The target, a carrier domain-containing protein from Actinomycetes, poses a problem of mixed chemistry. Its site places aliphatic side chains among small polar groups and several carboxylates, so a binder must cover nonpolar surface without stranding charges away from water. All structures and binding outcomes here come from prediction rather than experiment.

Target sequence: MNGIEYEDFMAFMQRSLAADRPELADMPVGEFARCSLQDAGVDSLALTELVIRVNTRWGHEFSDRFLASPEIDVPARWWDQVAGSTHDFEKGDQ

Starting minibinder: PNITYEELRELVDAIFEALFPDADEEDEEERRFAWHEAFRIFLSLVAVLGPEPLRRGREARAAQ

This is the structural model for those sequences.
Amino acid sequence: MNGIEYEDFMAFMQRSLAADRPELADMPVGEFARCSLQDAGVDSLALTELVIRVNTRWGHEFSDRFLASPEIDVPARWWDQVAGSTHDFEKGDQ
Amino acid sequence: PNITYEELRELVDAIFEALFPDADEEDEEERRFAWHEAFRIFLSLVAVLGPEPLRRGREARAAQ
């Protein structure tokens, strides 16, 4: 399984959202990672597409718990889900 | 099974009206809840229908 890098993951999310919200592509990655996607103008349909695009690109299926959680609103929380799954192959990597 | 992007949006809007008929669109907490619930509904529909309606809707909007 190929490793996923944080910067690549966040850039992918930014590019995916920039089709409707171009200002997100220019946002510094740290600011994007902490922002509220709803407050940034990402609607429910765009969020749905983003989940599917992440699954298609990285093979990651988010849990029902995360999908029902308000943390779906924050990109850093998406990374926590993806990174937690990926890092399971090497226990000492924290 | 071939639903358009607009039909998908209208379906979710109709479900929202049925579930939250008295929703106050000015209430921020209610708007956040509605946003999240609509997301859950869209995700469920895409699981059944496939992602093509979302892709086609984006392509149509980009072409305008």
């Amino acid at each position: 399984m190929n490793g996923i890098e944080y910067e690549d993951f966040m850039a992918f999310m930014q590019r995916s959202l920039a089709a409707d919200r171009p200002e997100l592509a220019d946002m510094p990655v740290g600011e994007f990672a902490r922002c509220s996607l709803q407050d940034a103008g990402v609607d429910s349909l765009a969020l749905t597409e983003l989940v599917i695009r992440v699954n298609t690109r990285w093979g990651h299926e988010f849990s029902d718990r995360f999908l029902a959680s308000p943390e779906i609103d924050v990109p850093a929380r998406w990374w926590d889900q993806v990174a937690g799954s990926t890092h399971d192959f090497e226990k000492g990597d924290q | 099974p071939n639903i358009t992007y607009e039909e998908l949006r209208e379906l979710v809007d109709a479900i929202f009206e049925a579930l939250f008929p008295d929703a106050d669109e000015e209430d921020e907490e209610e708007r956040r809840f509605a946003w999240h619930e609509a997301f859950r509904i869209f995700l469920s529909l895409v699981a059944v229908l496939g992602p093509e309606p979302l892709r086609r809707g984006r392509e149509a909007r980009a072409a305008q």

The starting minibinder faces the site with three helices. Each design mutates the template, meaning the best binder so far, and is compared with it.

## Design 1: F42A and R58Y

For the F42A/R58Y variant, predicted affinity rises sharply. In binder helix 2, F42 lies against target S44, L45 and T48, whereas A42 retains only T48. In helix 3, R58 forms salt bridges with target D20 and E49; Y58 instead packs against S16, A19, E49 and R53 and hydrogen-bonds to R53. Binder L8, V46 and L54 gain packing, while W35 and H36 lose some contacts. A broad ring and reduced bulk may seat the helices better, but the two contributions cannot be separated here. Both mutations enter the template.

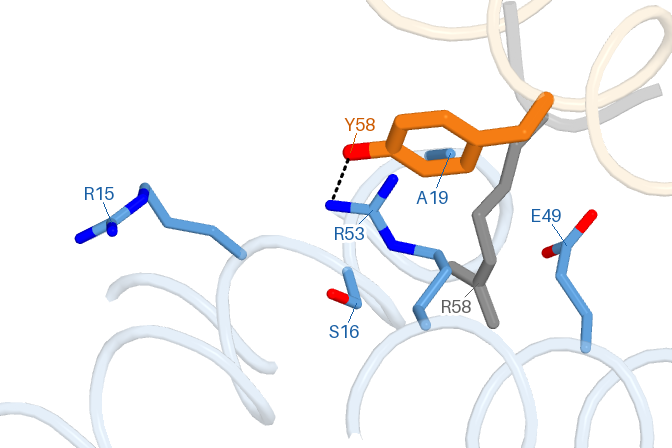
R58Y near target S16, A19, E49 and R53, with the old binder laid onto the new pose (old side chain gray, new orange, target blue). Each close-up shows one of several predicted models, with close polar atoms joined by dashes; the text follows the consensus of the predictions, so the two can differ.

## Design 2: F39Y and Y58Q

Carrying F39Y and Y58Q, the modelled complex appears far less stable, and no reliable pose emerges. In the template, F39 of helix 2 rests among target S44, L47, T48, V51, L67 and I72. Tyrosine adds a hydroxyl to this largely nonpolar setting, while glutamine removes the ring at binder position 58. Either could be responsible, and neither is kept.

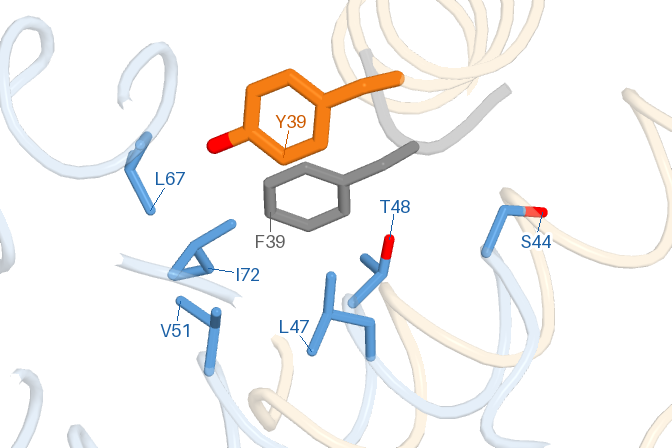
F39Y laid onto the template pose, near target L47, V51, L67 and I72.

## Design 3: A38D

The A38D change is predicted to be about neutral for binding. Both side chains only graze target S44 from helix 2, so the carboxylate probably stays solvated. Binder H36 gains packing with target S69, and binder V46 loses it with T48. The template retains A38.

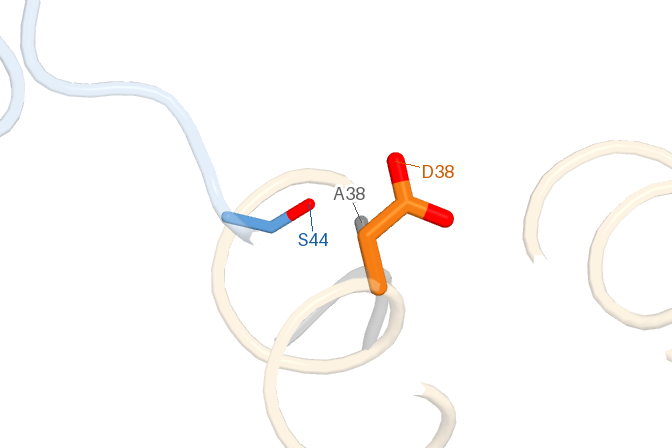
A38D beside target S44.

## Design 4: R9L

In the R9L variant, predicted recognition of the target is far poorer, leaving the binder's placement uncertain. R9 of helix 1 forms a salt bridge with target D43 and packs against L45. Leucine can supply nonpolar contact but no charge, suggesting that the ion pair matters. R9 stays.

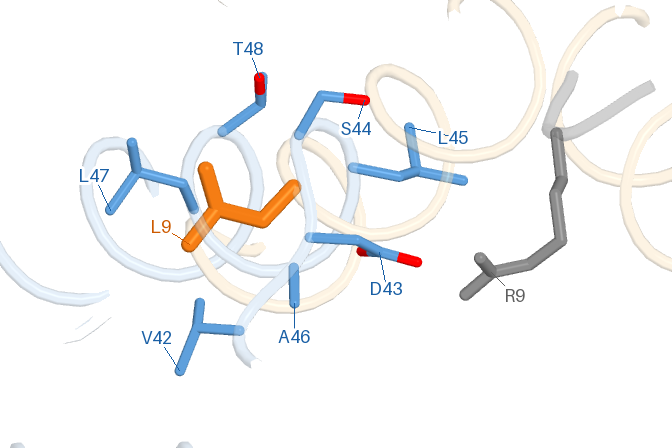
R9L laid onto the template pose, near target D43 and L45.

## Design 5: F39V

For the F39V variant, computed affinity falls steeply. Valine still touches target S44 and L47 but misses T48, V51, L67 and I72, all within reach of phenylalanine. The salt bridge from binder R32 to target D73 also disappears, as does binder A42's packing. Hydrophobicity without sufficient size seems inadequate here, and F39 remains.

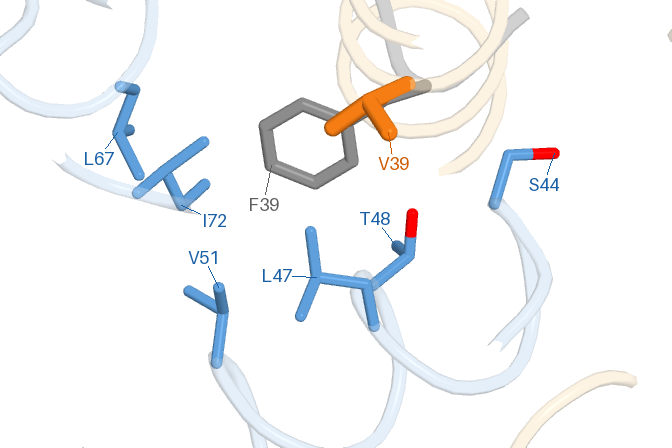
F39V among target S44, L47, T48, V51, L67 and I72.

## Design 6: H36Q

Carrying H36Q, the predicted complex appears much less stable and lacks a well-defined pose. H36 of helix 2 only brushes target residues L67 to P70 and I72, contacts too slight to explain the result. The mutation is discarded.

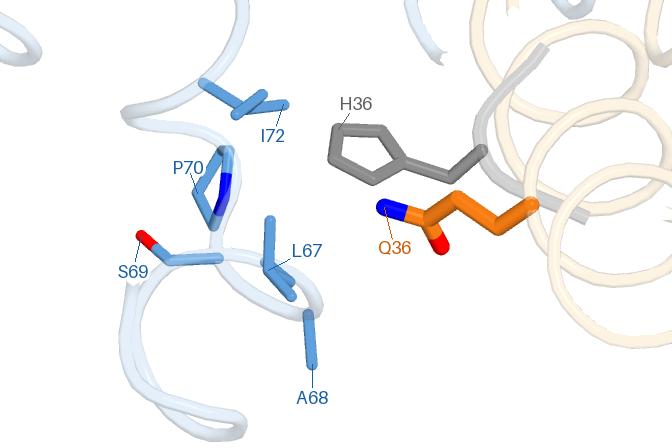
H36Q laid onto the template pose, near target L67, A68, S69, P70 and I72.

## Design 7: R32M

The R32M change is predicted to hurt binding severely. In helix 2, R32 pairs with target D73, whereas methionine merely skims A68; binder V46 also loses contact with target T48. The lost charge or the long nonpolar replacement could be at fault. The template is unchanged.

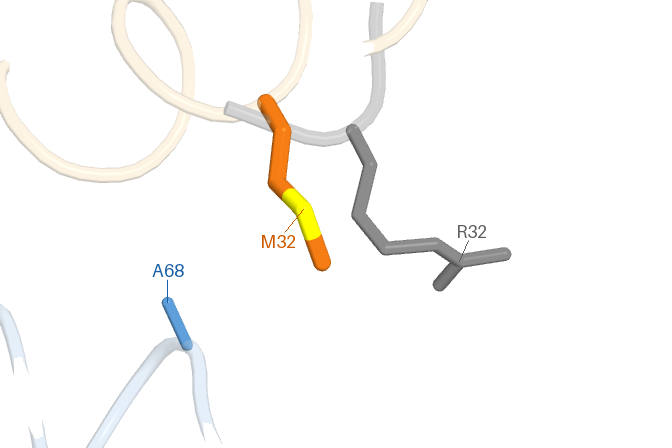
R32M near target A68, with the old binder laid onto the new pose.

## Design 8: V12M

In the V12M variant, modelled recognition of the target is better. V12 of helix 1 scarcely reaches target S44 and L45, but methionine packs against L45, plausibly because it is longer and flexible. Binder A42 shifts its contact from target T48 to S44. M12 joins the template.

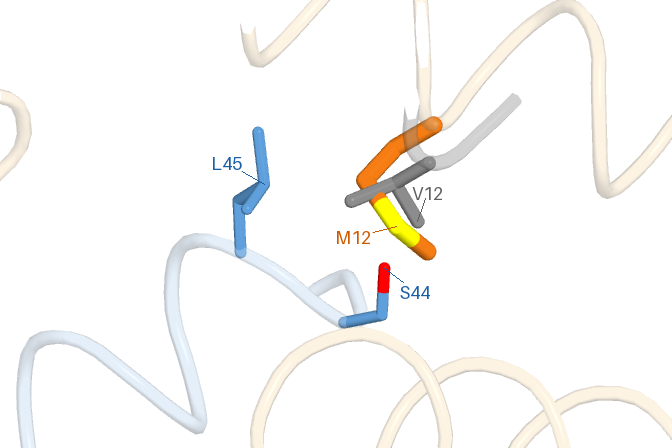
V12M beside target S44 and L45.

## Design 9: R32S

For the R32S variant, predicted affinity rises. Serine gives up the salt bridge to target D73 and only lightly touches Q38. Binder M12 and R40 lose packing with target L45 and A68, respectively, and binder D13 approaches the like charge of target D43. These contacts do not explain the gain. Since the salt bridge is dispensable in this template, methionine's earlier result may reflect its bulk or nonpolarity. S32 is carried forward.

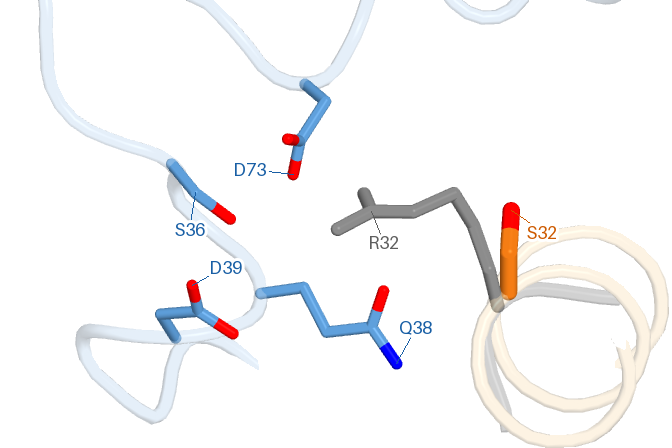
R32S near target S36, Q38, D39 and D73.

## Design 10: F39Y

Carrying F39Y alone, the computed complex appears far less stable, with no dependable pose. F39 packs against target L47, T48, V51, L67 and I72, and tyrosine differs only by a hydroxyl. That group probably crowds the pocket or is buried without a partner. The template keeps F39.

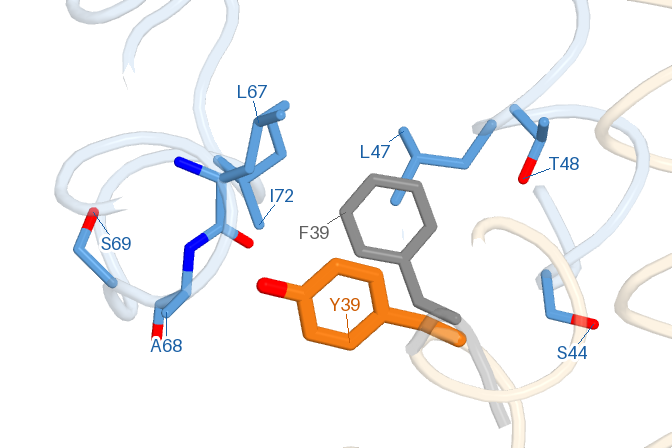
F39Y laid onto the template pose, near target L47, T48, L67 and I72.

## Design 11: H36E

The H36E change is predicted to hurt binding greatly, and the pose becomes uncertain. H36 lies at the fringe of target S69, P70 and I72. Added charge may be unwelcome, but neutral glutamine also fares poorly, which points toward some property of histidine itself. Glutamate is not adopted.

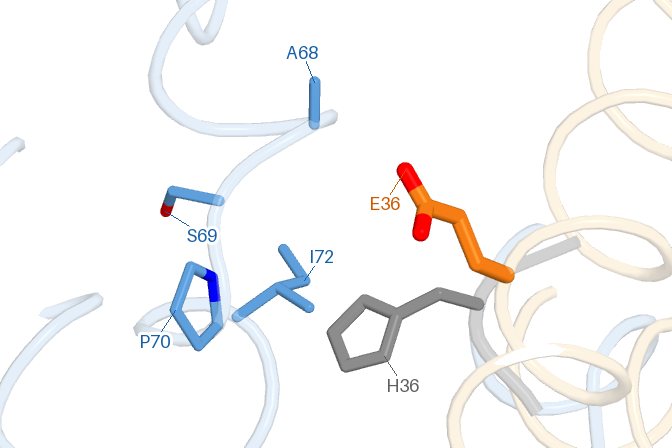
H36E laid onto the template pose, near target A68, S69, P70 and I72.

## Design 12: R9P and R40F

In the R9P/R40F variant, predicted recognition is far poorer, without a credible pose. Proline removes R9's salt bridge to target D43 and may distort binder helix 1. R40, in helix 2, has no persistent target contact to lose. The R9L result makes position 9 the likelier cause, although neither mutation is isolated. Both are dropped.

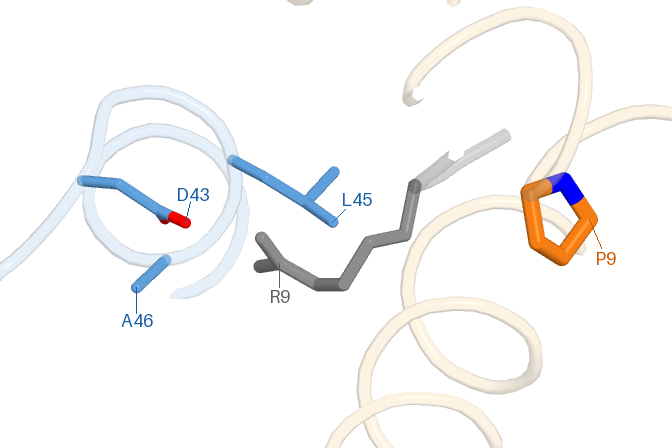
R9P near target D43, L45 and A46.

## Design 13: R61K

For the R61K variant, modelled affinity falls sharply. R61 of helix 3 bridges target D20 and E49, whereas lysine holds only D20. Binder Y58 also loses its hydrogen bond to target R53, and renewed packing by binder M12 does not compensate. The broad guanidinium group seems better suited to spanning both carboxylates, and R61 is retained.

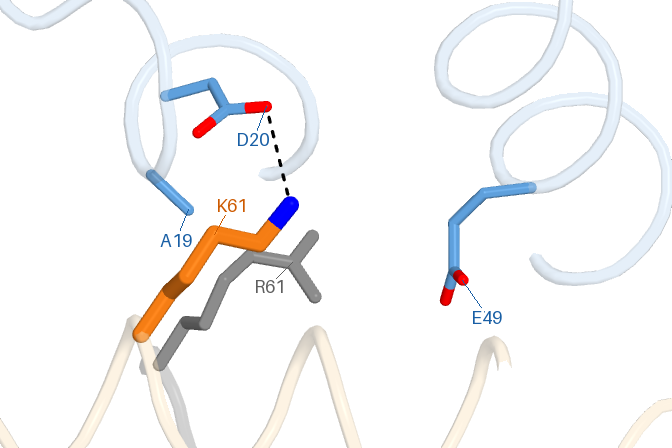
R61K near target A19, D20 and E49.

## Design 14: S32A and H36N

Carrying S32A and H36N, the predicted complex appears much less stable and has no settled pose. Binder S32 sits at the edge of target Q38, and binder H36 beside S69, P70 and I72. The other histidine replacements cast suspicion on H36N, but losing the serine hydroxyl could contribute. The template stands.

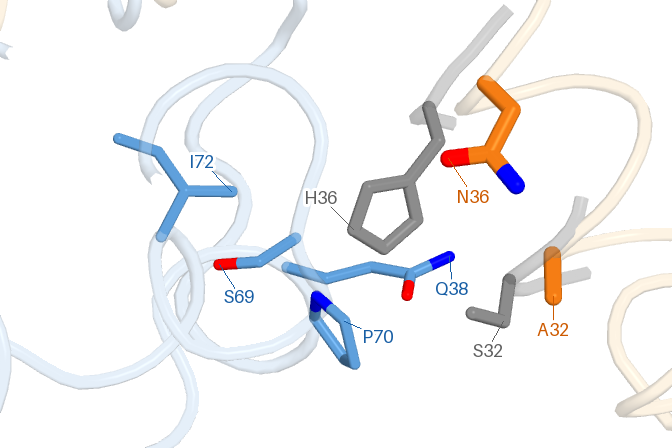
H36N and S32A laid onto the template pose, near target Q38, S69, P70 and I72.

## Design 15: W35H and L54K

The combined W35H and L54K change is predicted to hurt binding badly, yielding no trustworthy pose. W35 of helix 2 covers target L37, Q38, L47, I72 and D73 and hydrogen-bonds to the V42 backbone. L54 of helix 3 lies against target L45, T48 and E49. Histidine shrinks the first surface and lysine adds charge to the second, so either may be costly. Neither is carried forward.

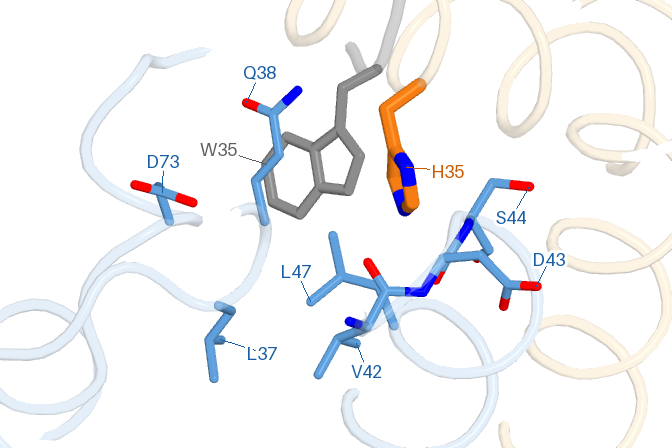
W35H laid onto the template pose, near target L37, Q38, V42, L47 and D73.

## Design 16: Y58E

In the Y58E variant, computed recognition is far poorer. Glutamate forms a salt bridge with target R53 but sits near the like charge of E49 and loses tyrosine's packing, including that with S16 and A19. One ion pair apparently cannot replace the ring. Y58 stays.

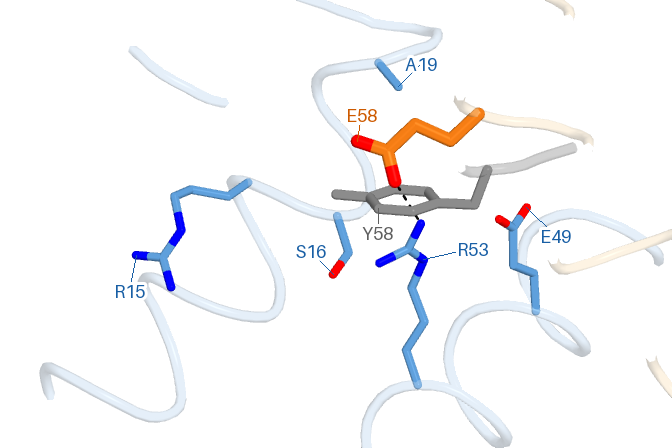
Y58E near target S16, A19, E49 and R53.

## Design 17: H36Q

For H36Q in the present template, predicted affinity again falls steeply. Glutamine loses histidine's glancing contacts with target S69, P70 and I72, and the pose shifts, separating binder V46 and P51 from target T48 and I52. Histidine may help set the docking angle, though the contacts do not show how. H36 remains.

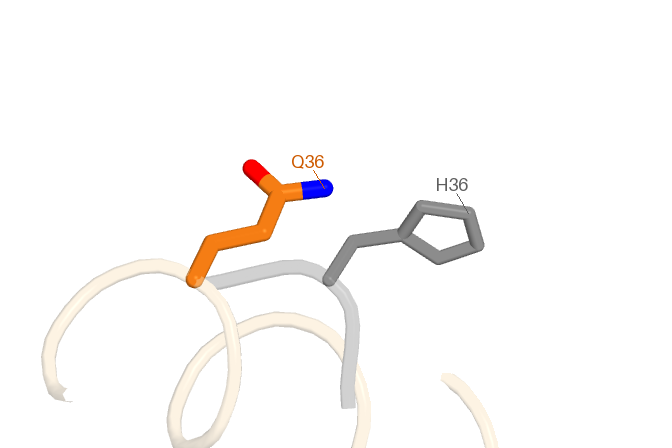
H36Q, with the old binder laid onto the new pose and no target residue close enough to draw.

## Design 18: Y58R

Carrying Y58R, the modelled complex appears far less stable and cannot be placed reliably. Restoring the original arginine removes the ring that lies across target S16, A19, E49 and R53. With both charges disfavored, aromatic packing is the likelier requirement. This also supports a role for R58Y in design 1, without establishing what F42A contributes. The mutation is rejected.

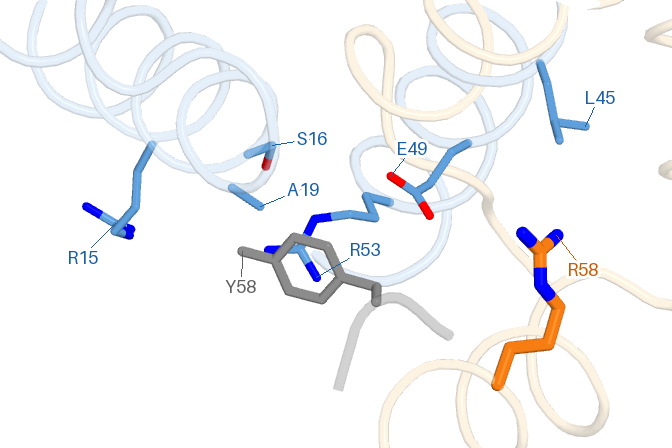
Y58R laid onto the template pose, near target S16, A19, E49 and R53.

## Final design and target preferences

The best binder is design 9, which carries V12M, R32S, F42A and R58Y. It has a confidently modelled interface and is predicted to bind far better than the starting minibinder.

Final sequence: PNITYEELRELMDAIFEALFPDADEEDEEERSFAWHEAFRIALSLVAVLGPEPLRRGYEARAAQ

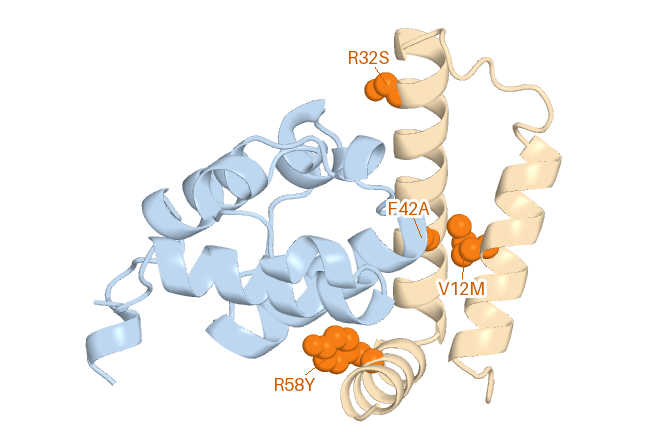
The final complex, with the target pale blue, the binder pale orange and side chains that differ from the start as orange spheres.

The predictions favor a nonpolar center with precisely placed polar groups around it. Binder position 39 suits phenylalanine, large and without a hydroxyl, against target L47, V51, L67 and I72. Position 58 suits tyrosine, which combines packing with a hydrogen bond to target R53. Arginine is preferred at 9, facing target D43, and at 61, spanning D20 and E49. Binder W35 and L54 make broad contacts, although they are tested only together.

At the margins, the models favor histidine at 36, serine at 32 and methionine over valine at 12, for reasons the final contacts leave unclear. Alanine at 42 is compatible with the improved interface, and 38 tolerates aspartate. The changes to avoid are valine or tyrosine at 39, a charged residue at 58, leucine at 9, lysine at 61, methionine at 32 and replacement of H36.